# An antibody interface on a LytTR-type domain

The target is an HTH LytTR-type domain-containing protein, possibly just one domain of it. Its binding site spans strands, loops and short helical stretches. The binder is an antibody Fv.

Target: QQAPLVTEPAFAYFKTDKRLEQVLFADIEYVEALGDYLRIFLPDRNIVTHLTVKKLLEILPNGLFVRVHRSHIVQLRHIRSMEGNMLRLSSGKELLIGPNYRDEVRNLMKQRLANP

Starting design: VH: EVQLVESGGDLVKPGGSLKLSCAASRFEFELYLMSWVRQTPDKRLEWVATIVLYGSRIYYPDSVKGRFTISRDNAKNTLYLQMSSLRSEDTAMYYCARHWDYVMAYWGQGTSVTVSS VL: DVVMTQTPLSLPVSLGDQASISCRSSQSLVDSNGTAYLHWYLQKPGQSPKVLMYKATNRFSGVSDRFSGSGSGTDFTLKISRVEAEDLGVYFCSQFQQGRSTFGAGTKLELK

In silico complex, binder last:
Amino acid sequence: QQAPLVTEPAFAYFKTDKRLEQVLFADIEYVEALGDYLRIFLPDRNIVTHLTVKKLLEILPNGLFVRVHRSHIVQLRHIRSMEGNMLRLSSGKELLIGPNYRDEVRNLMKQRLANP
Amino acid sequence: EVQLVESGGDLVKPGGSLKLSCAASRFEFELYLMSWVRQTPDKRLEWVATIVLYGSRIYYPDSVKGRFTISRDNAKNTLYLQMSSLRSEDTAMYYCARHWDYVMAYWGQGTSVTVSS
Amino acid sequence: DVVMTQTPLSLPVSLGDQASISCRSSQSLVDSNGTAYLHWYLQKPGQSPKVLMYKATNRFSGVSDRFSGSGSGTDFTLKISRVEAEDLGVYFCSQFQQGRSTFGAGTKLELK
């Protein structure tokens, strides 16, 4: 969407070991859980923050992000392909969709199918 | 496959200005980090600018900061480099590059800039 | 500023030789996840640079398995098991972190 000049910013501040980091949600490719921490993957850097997957999902805009694994959240537009249960992201990252997340992932992608 | 085509390179005098363009096609331009990299006559590579997907973060080395401005028009799939206060050491082949997984994976053919009296 | 130092700057070889190129950085390129943000590019005569290896050890799509990368921290190596004519050119190492990149001076791989 090219006209968000007057829209509310879709961002949050995340605490890191050095500072608060502003992250626009549109910049996030995917998120990986590592113990008690999340690693948020941006095109130019990674952010490591103390937060749960569940809490981050509450912050993220509905319909734009999907949990694909107990430990992974992905921005839907960055899913470049799906073959079986394997997703390939813009960065080249490959993720196997966890068993409990397959229906939700497939339903969200189905909403964007050109040939349903 | 990814296609990047630079243009706008020219011969200019010191102190002059020039705007380079990079036309991108065959991929969703707005999903990718973009950079300009130059190759000087001695064949050394020097990164000169990076712009994030929507322009929220922009990076320059000290050698060009304040003189060069990177921008992008995602609707036109075009990356730009506005250069001002040009110096002889800015003489180089300027490449547009698309990142993938933190590496500059795709480069254009380059456009030549010569700064000479 | 992360300084990238390549050795040698010129590497004369015969076809079929094994070749080894070193790259040293002024500070660690490895993040807390163990990922090394060290990349290798090859520029053949008359062409723009092309990515060869990324994140130290990964071959980019279409790159021959004769190429291998290794190293961690500040010391990295690119090896070519059997040099072929299409491998000739200038090899650059590079780092990319926090939106910023720096390149080594290049290693020219050329026939004796």

Antibody residues carry H: or L: for the heavy or light chain, numbered sequentially along each; target residues have no prefix. All structures and binding effects here are computed, not measured. Each design is made from, and compared with, the best so far, called the working design.

## The CDR3 loops

L:Gly99 makes a backbone-to-backbone hydrogen bond with Asp44. Does L:Gly99Gln do anything to binding at all? Yes, it is predicted to weaken it greatly, and no reliable complex emerges. Glycine may supply a backbone shape or close approach that glutamine cannot.

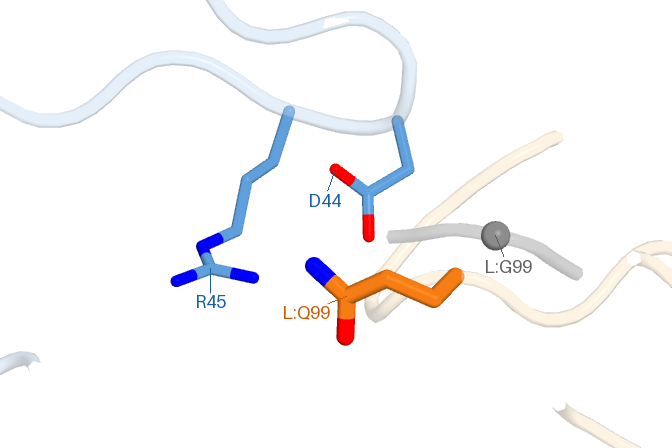
L:Gly99Gln near Asp44 and Arg45, with the old side chain gray, the new one orange and target residues blue. Dashes in these pictures mark polar contacts in a single prediction; the text counts only contacts that most of the models share.

H:Asp101 rests against Ser91, and L:Phe96 against Asp44. Is H:Asp101Tyr with L:Phe96Leu affinity-enhancing, affinity-reducing or neutral? Strongly affinity-reducing, in the prediction. The antibody's placement becomes uncertain. Added bulk near Ser91 or lost aromatic surface at Asp44 could be responsible.

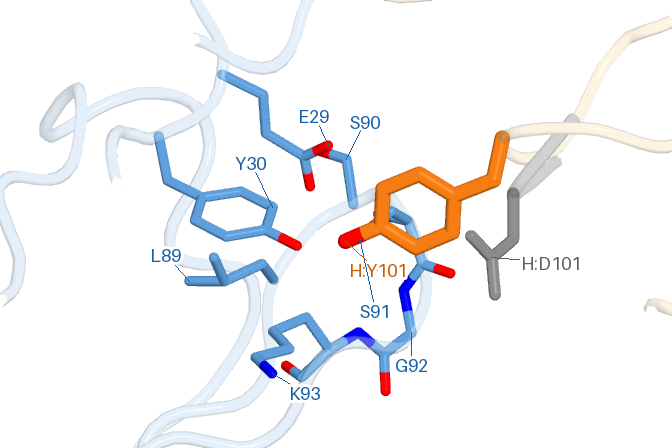
H:Asp101Tyr, overlaid on the earlier pose, near Ser90, Ser91 and Lys93.

Is H:Asp101Gln alone, at that same Ser91 contact, a gain-of-affinity substitution? No, predicted affinity falls. Glutamine keeps the contact and even adds a hydrogen bond to the Ser91 backbone, so the contacts do not explain the loss.

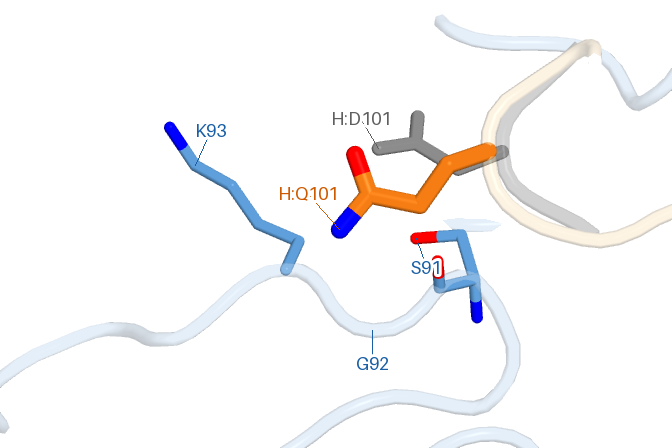
H:Asp101Gln near Ser91, Gly92 and Lys93.

## The heavy chain's footprint

H:Leu31 lies against Arg77 and His78. If the working design acquires H:Leu31Asp, which way does binding move? Sharply downward, the prediction says, with no dependable pose. An acid beside arginine looks attractive, but this spot probably needs leucine's nonpolar shape.

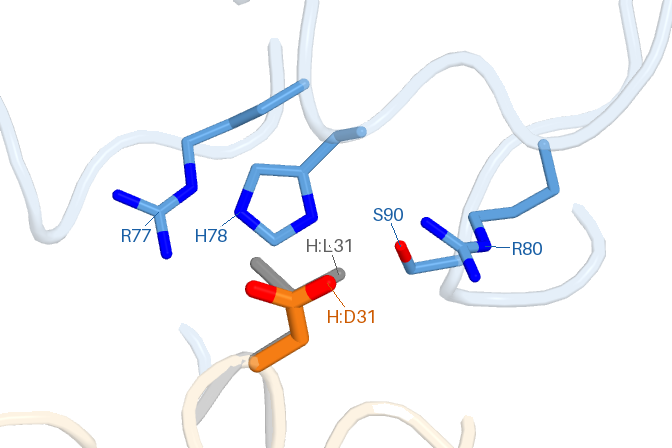
H:Leu31Asp, overlaid on the earlier pose, near Arg77 and His78.

H:Asp101 touches Ser91, while H:Tyr102 lies along Pro43, Asp44 and Arg45 and hydrogen-bonds to the backbone of Leu42 and Arg45. What do H:Asp101Glu and H:Tyr102Phe together do to binding? They weaken it in the model. Glutamate still reaches Ser91, but phenylalanine loses the hydrogen bonds and the Pro43 contact. The missing hydroxyl is a plausible cause, though the longer acid may contribute.

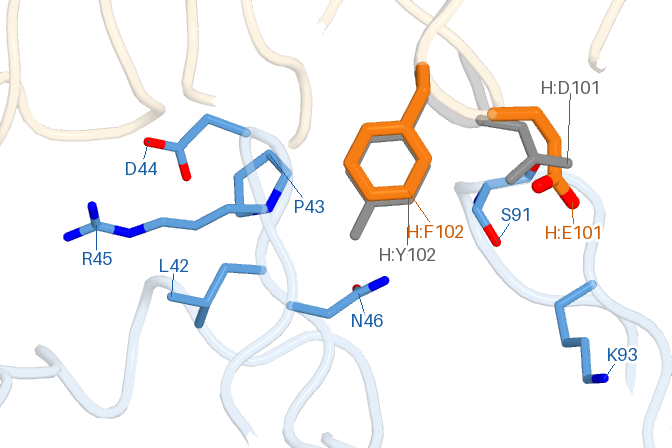
H:Tyr102Phe and H:Asp101Glu with the Leu42 to Asn46 stretch and Ser91.

H:Tyr54 touches Ala26 and hydrogen-bonds to Arg77. How does H:Tyr54Asp, paired with H:Asp101Thr at the Ser91 contact, change affinity? It is expected to lower it substantially, and the complex cannot be modelled with confidence. Aspartate may be too short to replace the ring and could repel Asp27, but the two effects cannot be separated.

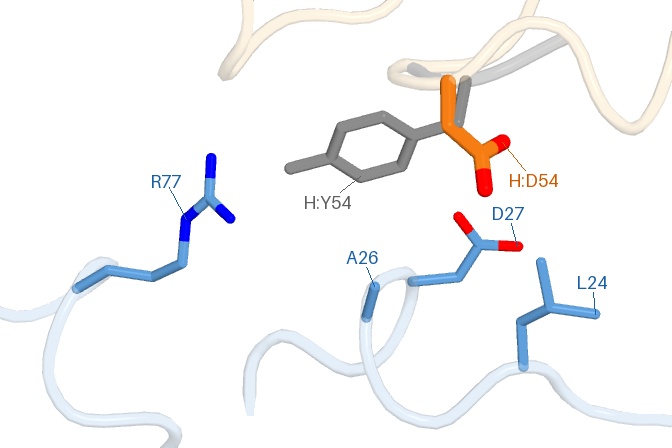
H:Tyr54Asp, overlaid on the earlier pose, near Ala26, Asp27 and Arg77.

H:Glu28 forms a salt bridge with Arg80. H:Trp100 covers Ser91 and Gly92 and hydrogen-bonds to the backbone of Ser90 and Ser91. Do H:Glu28Pro and H:Trp100Thr together do anything to binding? Yes, they are predicted to strengthen it, and this becomes the working design.

Proline leans on Arg80 and threonine on Ser91. H:Tyr32 gains a hydrogen bond to the Ser90 backbone and H:Val52 reaches Pro43, while H:Asp101 leaves Ser91. Proline may stiffen its loop, or the smaller threonine may let neighbors settle; neither can be credited alone.

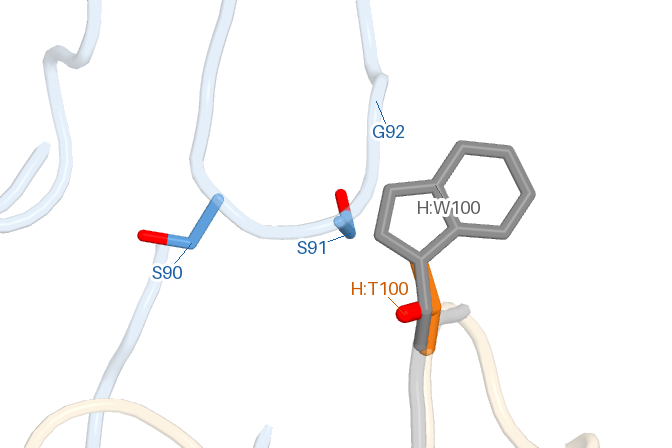
H:Trp100Thr near Ser90, Ser91 and Gly92.

H:Glu30 makes a salt bridge with Arg77. Would you class H:Glu30Asp as enhancing, reducing or neutral? It is computed to enhance affinity and is carried forward. The bridge survives, and H:Asp101 returns to Ser91. A shorter acid may hold the same charge pair with less flexibility to give up.

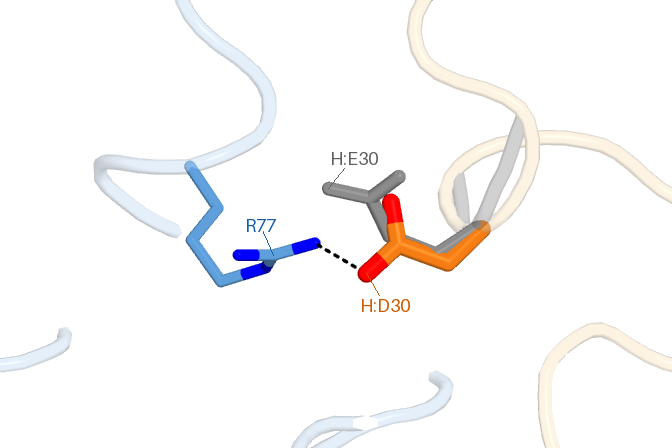
H:Glu30Asp beside Arg77.

H:Val52 sits against Pro43 and Asp44. Is H:Val52Thr a gain-of-affinity substitution? Yes, predicted affinity improves, and the working design adopts it. Threonine touches the same residues, although H:Arg57 loses its salt bridge to Asp27 and H:Asp101 again leaves Ser91. The contacts offer no clear explanation; perhaps a similarly shaped but polar side chain better suits the neighborhood of Asp44.

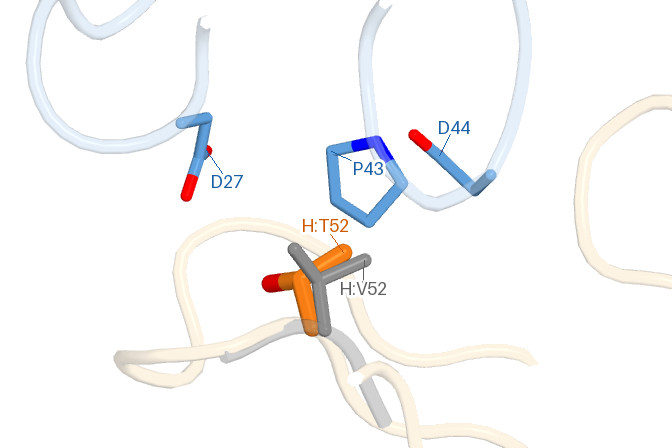
H:Val52Thr near Asp27, Pro43 and Asp44.

## Around the target's arginines

H:Leu31 still lies against Arg77 and His78. If the working design takes on H:Leu31Phe, where does binding go? Downward, according to the model. The ring keeps those contacts and also reaches Arg80, suggesting that leucine's size and shape matter more than extra nonpolar surface.

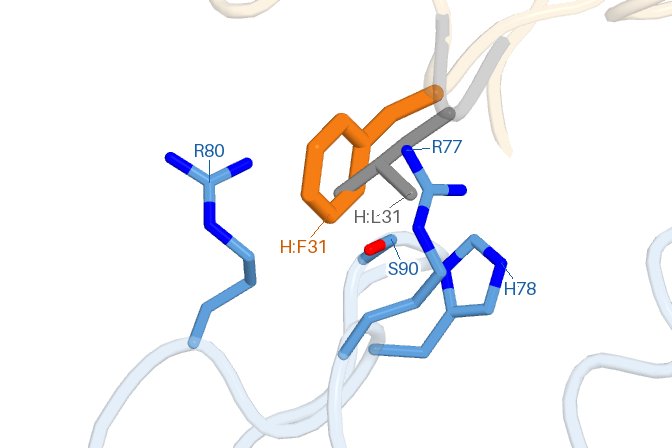
H:Leu31Phe near Arg77, His78 and Arg80.

L:Ser32 hydrogen-bonds to Arg39. What does L:Ser32Glu do to binding when combined with H:Leu31Ser at the Arg77 and His78 contact? The pair weakens predicted binding. Glutamate forms a salt bridge with Arg39, and serine hydrogen-bonds to Arg77 but loses His78. Losing leucine's fit would agree with the earlier substitutions there, though the glutamate's own effect is unknown.

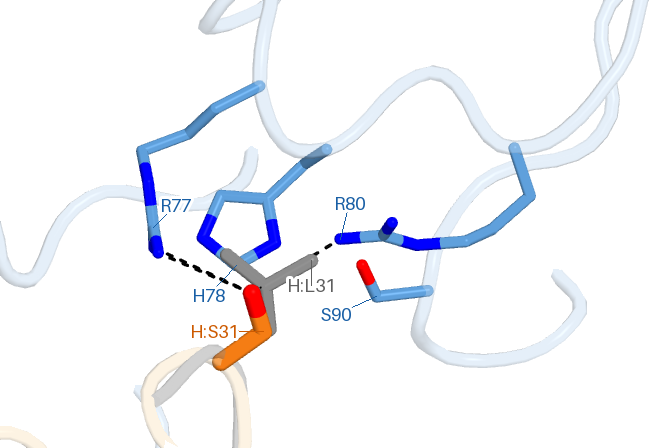
H:Leu31Ser near Arg77 and His78.

L:Asn33 rests against Arg39. How does L:Asn33Asp change affinity? Predicted affinity stays about level, and the substitution is not kept. Aspartate touches Arg39 without forming a salt bridge, which may be why the charge adds nothing evident. Elsewhere, H:Tyr54 and H:Ser56 pick up contact with Leu24.

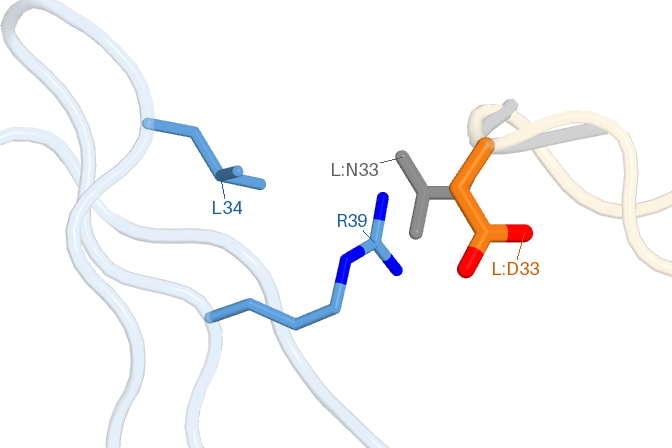
L:Asn33Asp near Leu34 and Arg39.

H:Asp30 holds the salt bridge to Arg77. Does H:Asp30His affect binding at all? Yes, it weakens it in the prediction. Histidine only grazes Arg77, while H:Ser56 gains contact with Leu24. The lost charge pairing is the likely cause, since both acids tried here make the bridge.

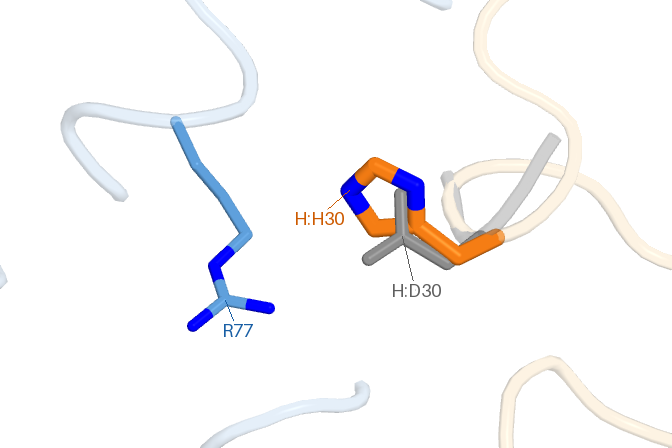
H:Asp30His beside Arg77.

H:Ser56 hydrogen-bonds to Asp27, and H:Arg57 lies against the like-charged Arg45. Is H:Ser56Tyr with H:Arg57Asp enhancing, reducing or neutral? It is predicted to reduce affinity severely, leaving no trustworthy pose. Reversing the charge might suit Arg45, but it puts an acid near Asp27 and Asp44, and tyrosine may crowd the space serine occupies. Either could be at fault.

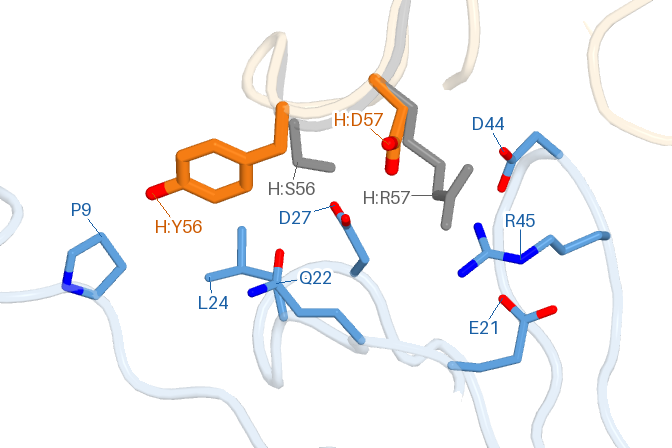
H:Arg57Asp and H:Ser56Tyr, overlaid on the earlier pose, near Asp27, Asp44 and Arg45.

## The whole interface

The best design overall carries H:Glu28Pro, H:Glu30Asp, H:Val52Thr and H:Trp100Thr. It is predicted to bind far better than the start, with a confidently modelled interface.

Final design: VH: EVQLVESGGDLVKPGGSLKLSCAASRFPFDLYLMSWVRQTPDKRLEWVATITLYGSRIYYPDSVKGRFTISRDNAKNTLYLQMSSLRSEDTAMYYCARHTDYVMAYWGQGTSVTVSS VL: DVVMTQTPLSLPVSLGDQASISCRSSQSLVDSNGTAYLHWYLQKPGQSPKVLMYKATNRFSGVSDRFSGSGSGTDFTLKISRVEAEDLGVYFCSQFQQGRSTFGAGTKLELK

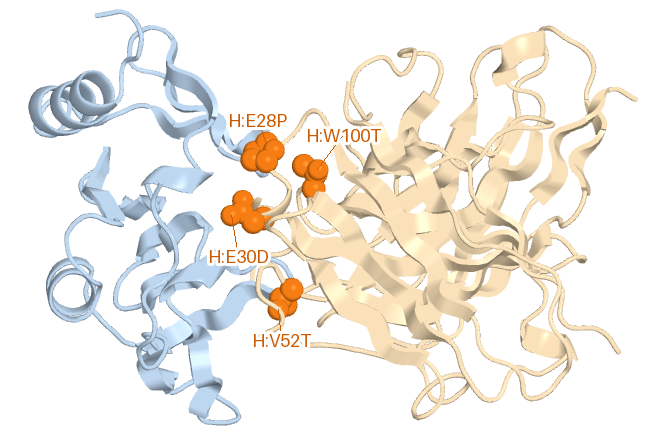
The final complex, with the target pale blue, the binder pale orange and side chains that differ from the start as orange spheres.

Both chains converge on the target's Leu42 to Asn46 stretch. There the predictions favor keeping L:Gly99 and choosing small, polar H:Thr52, and the best design retains H:Tyr102, whose hydroxyl can bond to the backbone. At Arg77 and His78 they favor a short acid, H:Asp30, beside a medium aliphatic side chain, H:Leu31. H:Pro28 at Arg80 and H:Thr100 at Ser91 are favored as a pair, and no design replacing H:Asp101 comes out ahead.

The predictions argue against an acid or an aromatic ring in place of H:Leu31, and against giving up the charge of H:Asp30. More tentatively, since the evidence comes from paired substitutions, they favor leaving H:Tyr54, H:Ser56 and H:Arg57 alone. Adding acids around Arg39 shows no predicted benefit, so a nearby arginine is not reason enough to introduce one.